Variants of a nanobody against flagellar protein FliT

The nanobody covers a helical surface of the flagellar protein FliT from Oxalobacteraceae, where hydrophobic patches lie among charged, mostly acidic side chains. All structures and binding outcomes here come from computational prediction, with nothing measured at the bench.

Target sequence: MTSSDVIALYEHIAGLSSQMLAAARANDWASLSMLEQECAEHSRAVESNPLPPLSGADRMRKIALITQILATDRQITEITEPWMARLAEINQRTAAPQELAAH

Starting binder: EVQLVESGGGVVQPGGSLRLSCAASGFNLSGYQMSWVRQAPGKGPEWVSRIGRFSGTTYYADSVKGRFTISRDNSKNTLYLQMNSLRPEDTALYYCARNLLLGRIEESSSQGTLVTVSS

Modelled complex:
Amino acid sequence: MTSSDVIALYEHIAGLSSQMLAAARANDWASLSMLEQECAEHSRAVESNPLPPLSGADRMRKIALITQILATDRQITEITEPWMARLAEINQRTAAPQELAAH
Amino acid sequence: EVQLVESGGGVVQPGGSLRLSCAASGFNLSGYQMSWVRQAPGKGPEWVSRIGRFSGTTYYADSVKGRFTISRDNSKNTLYLQMNSLRPEDTALYYCARNLLLGRIEESSSQGTLVTVSS
Repeated sequence: MTSSDVIALYEHIAGLSSQMLAAARANDWASLSMLEQECAEHSRAVESNPLPPLSGADRMRKIALITQILATDRQITEITEPWMARLAEINQRTAAPQELAAH
Repeated sequence: EVQLVESGGGVVQPGGSLRLSCAASGFNLSGYQMSWVRQAPGKGPEWVSRIGRFSGTTYYADSVKGRFTISRDNSKNTLYLQMNSLRPEDTALYYCARNLLLGRIEESSSQGTLVTVSS
């Protein structure tokens, strides 16, 4: 990947994370699930070595994008974690048998 | 306080199976992406697997794909790693961690669970 390809990838992930935050604020679970999958696919591309070393302005831009993405992730978690915990609690109380058992 | 406790490790022959568990306390597992990471003796950490928080989509390192399965039981607040067809190169300390976006692993004070694959 080139330096500009690396920056474009981080910018795309930052855009997806912003859309995830908007979906979390709107209680739009379907969009949130779809956006998480898209974000994870592009994050694997970032995780997959080798990425070219960046220097100068490109390195500073990468750091700024990473900082933004991680801060956005914390905001998404703050909105969604209490809701996910409440949903899990409700499911425990309804104690329904698993449909996939032998039938 | 956020706590992760791994278990299920042990000594097993090549081709064997183990199931690792990671019990979470101080937070709800369902709200986080989670990863398994391993560290072989004298080597750096290697990411093994990840499970998404909203979609439940699973991801694997190429070295374990088809042999390992990550899962979680939100009602027990527990993450699992089913390891089949174990090889000597799978010998490592295994630990779980919360996974941030960009594949970044949140630092953890967990002790991990040792898996030794040896004939």

Numbering is sequential along each chain and follows no antibody scheme. At the start, binder residues 28 to 32 face the target between T77 and A85, binder residues 50 to 59 lie mainly along target W29 to E47, and binder residues 100 to 104 reach the region around target I66 to D73. Each trial makes one change to the parent, the best design so far, which is replaced only when a variant ranks higher.

1. G to L at position 52: the predicted binding verdict is much improved. The glycine only grazes target E36, whereas leucine rests against E36, Q37 and A40. Its neighbours also gain contacts: binder F54 with target S33, binder T57 with target Q37, and binder Y59 through a hydrogen bond to target E41. The leucine probably fills a gap and settles the loop against the helix. This variant becomes the parent.

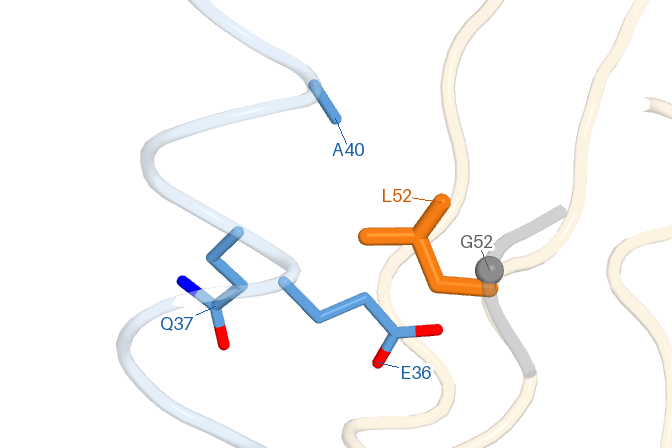
G to L at position 52, with the old residue in gray, the new one in orange, and target E36, Q37 and A40 in blue. Here and below, any dashes link polar atoms that lie close in one sampled model; a bond that most other predictions lack is treated as absent in the text.

2. If R to Y at position 50 is built in, the target is expected to find the binder a looser partner. Arginine forms a salt bridge with target E47, although it sits near the like charge of target R44. Tyrosine lies against R44 and gives up the bridge, while binder L101 gains other contacts but loses its backbone hydrogen bond to target D73. The lost polar interactions may outweigh any relief from repulsion.

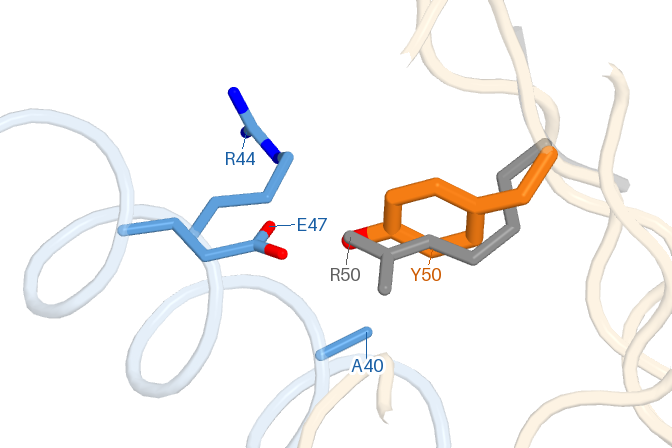
R to Y at position 50, with target A40, R44 and E47.

3. The computed binding call for S to M at position 30 is essentially no change. Serine touches target M84 and hydrogen bonds to its backbone. Methionine trades that bond for a longer reach to target A88, apparently an even exchange, and the parent keeps serine.

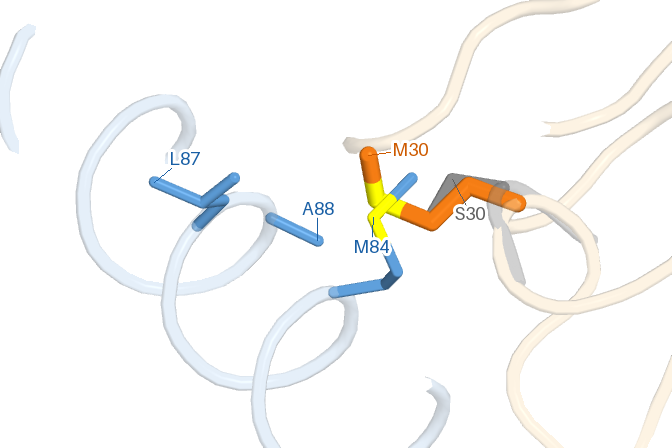
S to M at position 30, beside target M84, L87 and A88.

4. Y to E at position 59: predicted binding worsens. Tyrosine spans target A40, E41 and R44 and hydrogen bonds to E41. Glutamate offers only a salt bridge to R44, and binder F54 and T57 lose packing against target S33 and Q37, respectively. An ion pair seems a poor substitute for the ring's broad coverage.

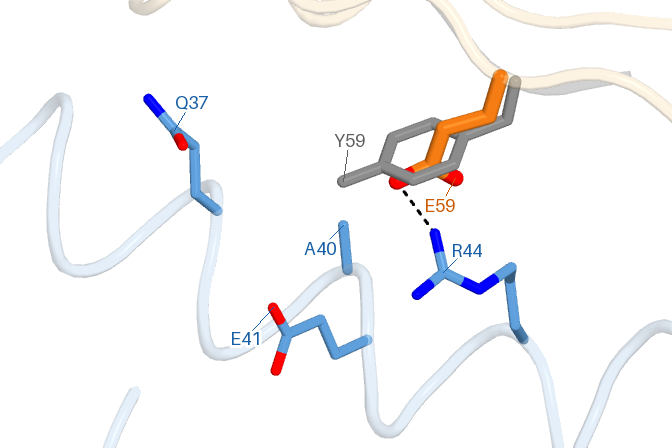
Y to E at position 59, with target Q37, A40, E41 and R44.

5. With F to V at position 54, the target is predicted to find a far looser partner. Phenylalanine sits in a largely hydrophobic pocket formed by target M20, W29, L32, S33, E36, I76 and T80. Valine retains only the L32 contact and the backbone hydrogen bond to E36. The pose shifts, and binder S55 loses its own backbone bond to E36. Valine is presumably too short to anchor the loop.

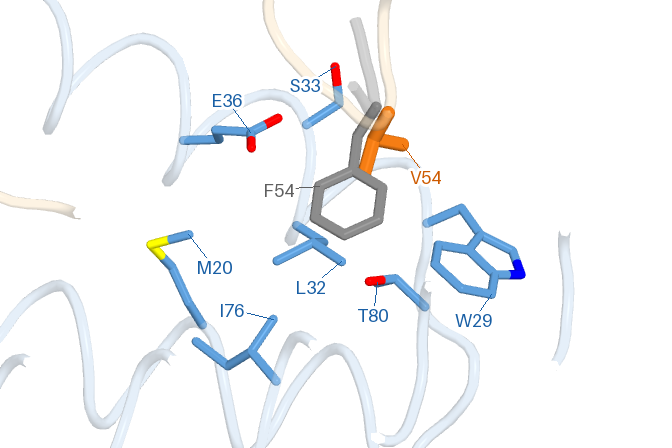
F to V at position 54, among target M20, W29, L32, I76 and T80.

6. The modelled call for F to Y at position 54 is a loss. Tyrosine keeps much of the pocket, hydrogen bonds to target T80 and reaches M84, but no longer meets target M20 or I76. The hydroxyl probably draws the ring away from that nonpolar pair, which valine also misses.

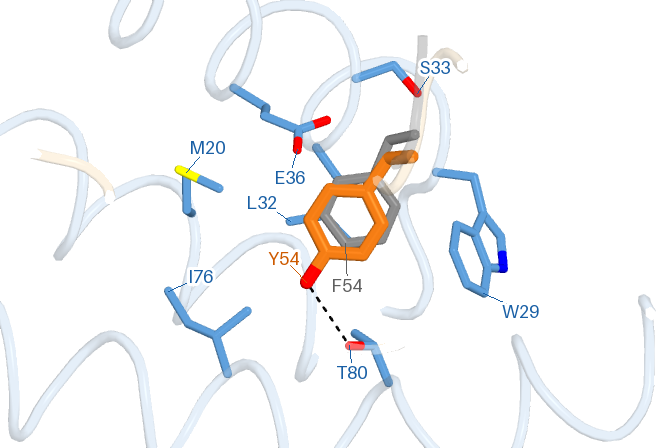
F to Y at position 54, among target M20, W29, L32, I76 and T80.

7. N to T at position 28: the computed verdict is improved binding. In the parent, asparagine contacts only target A85. Threonine keeps that contact, adds E81 and M84, and makes a backbone hydrogen bond to E81. Its compact, branched side chain may let this loop lie closer to the helix. The new parent carries T28 and L52.

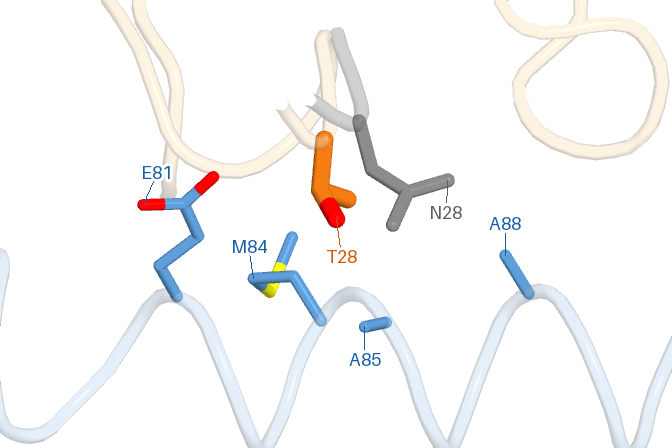
N to T at position 28, with target E81, M84, A85 and A88.

8. If G to S at position 103 is introduced, the binder is expected to be a looser partner. Either residue only brushes target E47, and binder L101 and R104 actually gain contacts with target M20 and V46, respectively. The contacts do not explain the loss, though the loop may need glycine's backbone freedom.

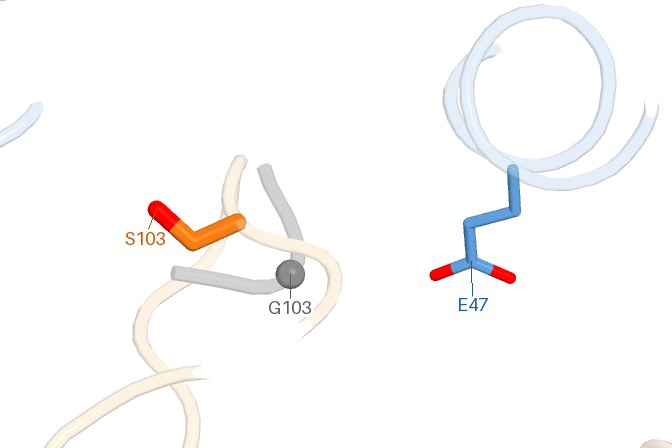
G to S at position 103, near target E47.

9. The predicted call for L to F at position 100 is a large loss. Both side chains meet target L70, but on another loop binder T28 loses its backbone hydrogen bond to target E81 and its packing against E81 and M84. The bulkier ring may alter how the nanobody sits, with the cost appearing at a distance.

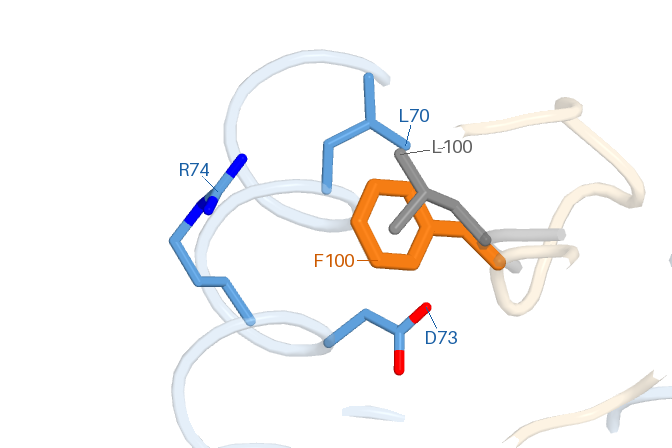
L to F at position 100, with target L70, D73 and R74.

10. E to Q at position 106: modelled binding is much worse. Neither residue holds a steady contact with the target, yet binder T28 again comes away from target E81 and M84. No direct contact at 106 accounts for this. The negative charge may help organise the binder's own loop.

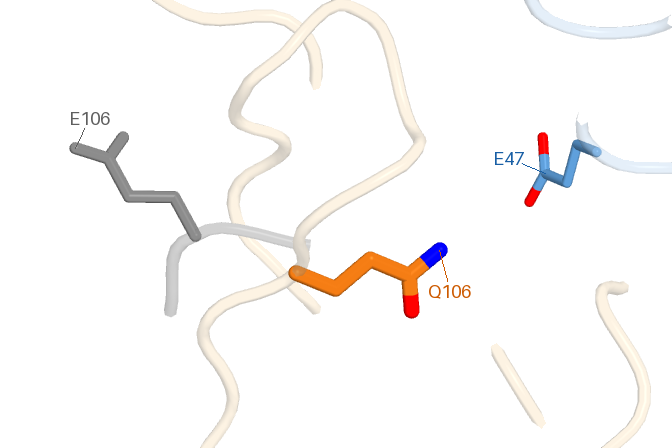
E to Q at position 106, with the old binder laid onto the new pose and target E47 shown.

11. With T to H at position 28, the target is expected to find a much looser partner. Threonine's backbone hydrogen bond and close fit along target E81, M84 and A85 give way to a glancing contact with E81. The imidazole ring is probably too large for the space threonine occupies. Binder F54 also loses touch with target S33.

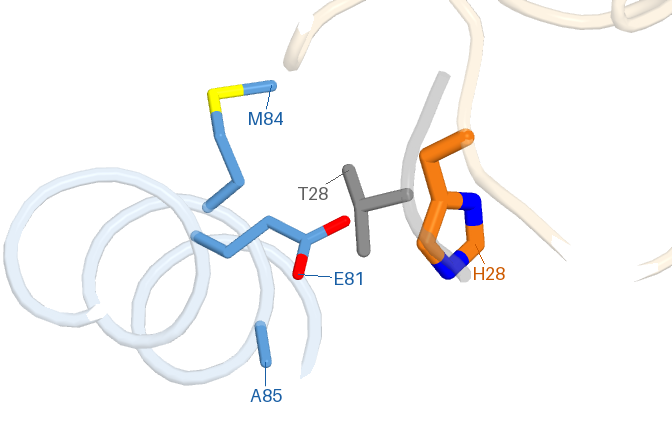
T to H at position 28, with target E81, M84 and A85.

12. The computed call for S to T at position 55 is a loss. Both residues touch target S33, but threonine lacks the backbone hydrogen bond to target E36. Elsewhere, binder Y59 and L101 lose target E41 and C39, respectively, while binder R104 picks up target I66. The added methyl may crowd a closely fitted turn.

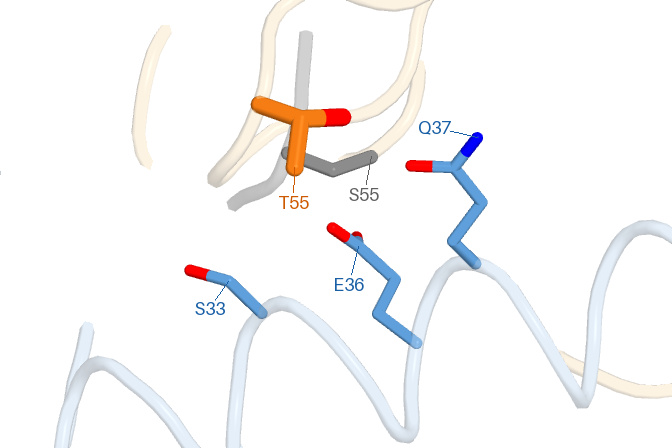
S to T at position 55, beside target S33, E36 and Q37.

13. R to Y at position 50, now in the parent carrying T28: predicted binding worsens. The salt bridge with target E47 is again exchanged for contact with target R44, and binder T28 slips off target M84. The same result in both backgrounds suggests that arginine suits this charged stretch better than tyrosine does.

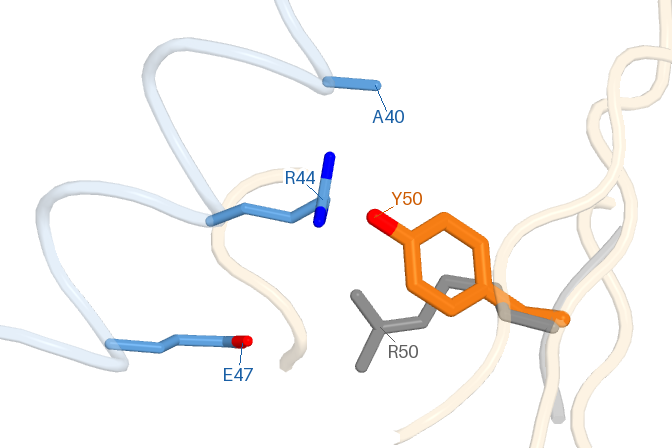
R to Y at position 50, near target A40, R44 and E47.

14. If S to K at position 30 is made, the binder is predicted to hold the target more loosely. Lysine still meets target M84, as binder F54 now does, but binder T28 loses M84 and binder L100 loses target L70. Since methionine is tolerated here, length alone is an unlikely cause, and a charge that finds no salt bridge is more plausible.

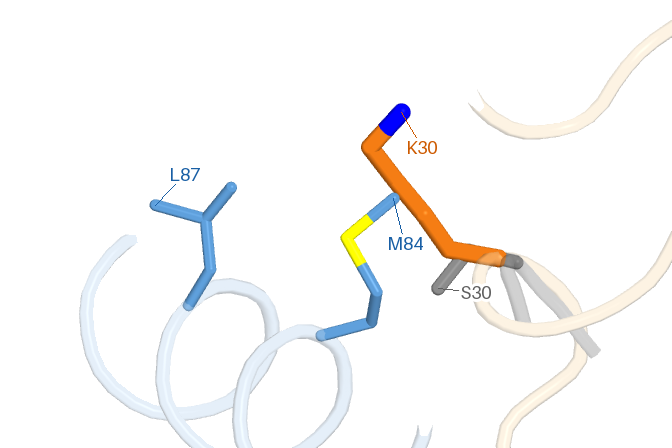
S to K at position 30, with target M84 and L87.

15. The modelled call for L to G at position 52 is a loss. Reversing the first trial reduces the packing against target E36, Q37 and A40 to a faint touch on E36. Binder T57 loses packing against target Q37, and binder Y59 lets go of target E41. A new contact from binder Q33 to target E36 does not compensate, consistent with leucine supporting its neighbours.

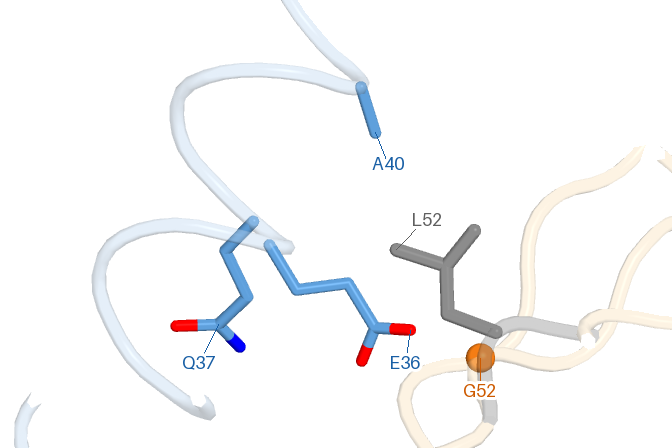
L to G at position 52, with target E36, Q37 and A40.

16. R to N at position 53: the predicted verdict is far weaker binding. Arginine makes a backbone hydrogen bond to target E36 while reaching across to form a salt bridge with target D73 and a hydrogen bond with T77. Asparagine keeps only the backbone bond, probably because it has neither the length nor the charge to link these helices.

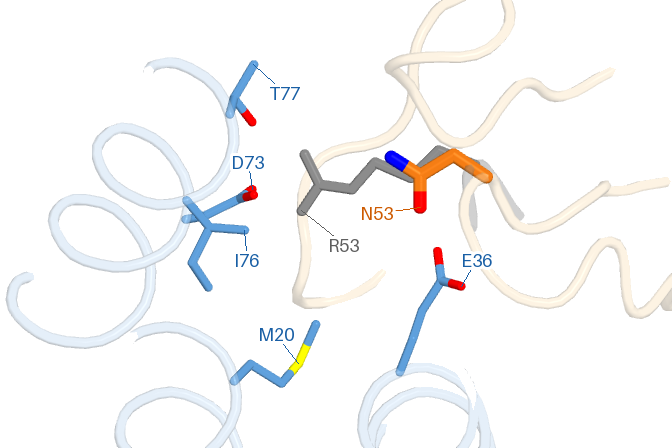
R to N at position 53, with target M20, E36, D73, I76 and T77.

17. With Y to M at position 59, the target is expected to find a looser partner. Methionine stays against target R44 but gives up A40 and E41, including the hydrogen bond. As with glutamate, engaging R44 alone appears insufficient to replace tyrosine.

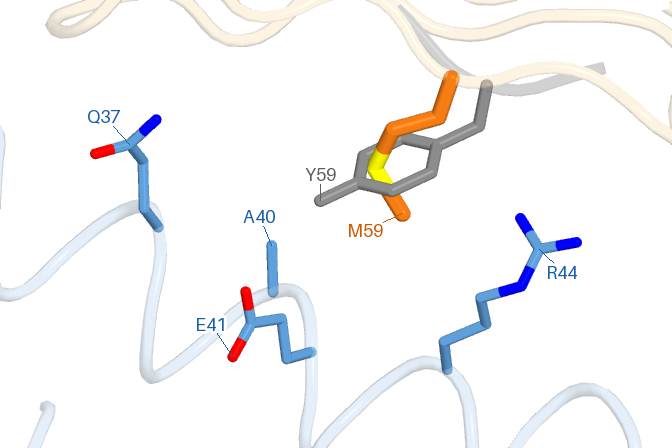
Y to M at position 59, with target Q37, A40, E41 and R44.

18. The computed call for L to D at position 100 is a gain. Aspartate touches target L70 just as leucine does, so its own contacts do not explain the result. Next door, however, binder L101 gains target S17 and M20. A smaller residue at 100 may let L101 settle further in, which would also fit the poor showing of phenylalanine. The change is kept.

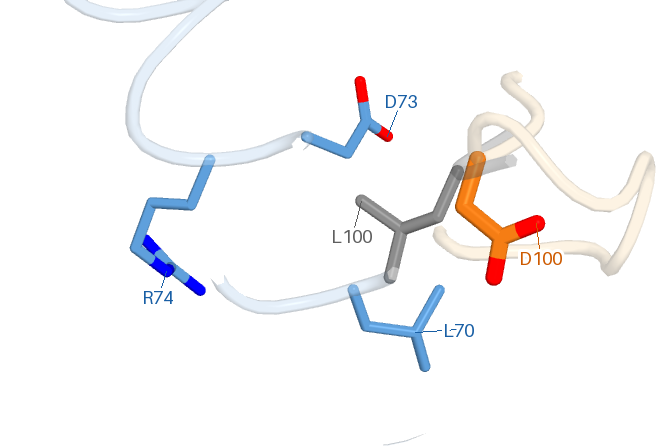
L to D at position 100, with target L70, D73 and R74.

The best design in the series combines N to T at position 28, G to L at position 52 and L to D at position 100. It ranks far above the start in predicted binding, and its interface is modelled with confidence.

Final binder: EVQLVESGGGVVQPGGSLRLSCAASGFTLSGYQMSWVRQAPGKGPEWVSRILRFSGTTYYADSVKGRFTISRDNSKNTLYLQMNSLRPEDTALYYCARNDLLGRIEESSSQGTLVTVSS

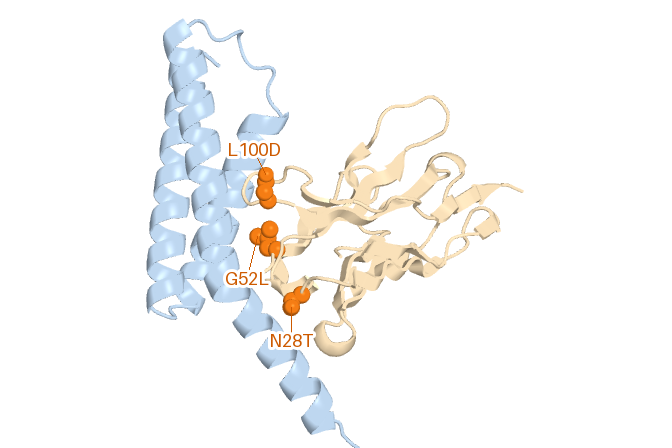
The whole final complex, with the target in pale blue, the binder in pale orange and the side chains that differ from the start as orange spheres.

Against this surface, the predictions favor a binder with hydrophobic anchors and a well-placed positive charge. Phenylalanine at 54 fills the pocket around target M20, W29 and I76, leucine at 52 covers target E36 to A40, and arginine at 53 reaches target D73 and T77. Binder L101 and L102 cover further hydrophobic surface, though neither is varied.

Around that core, the predictions favor compact residues: threonine at 28, serine at 55, aspartate at 100 and glycine at 103. Position 30 accepts serine or methionine. Binder R50 and Y59 outrank their tested replacements, although their bonds to target E47 and E41 are absent from the final model, leaving the reasons uncertain. The changes predicted to cost most, and so the first to avoid, are shrinking F54, shortening and neutralising R53, putting a ring at 28 or 100, and removing the charge of E106.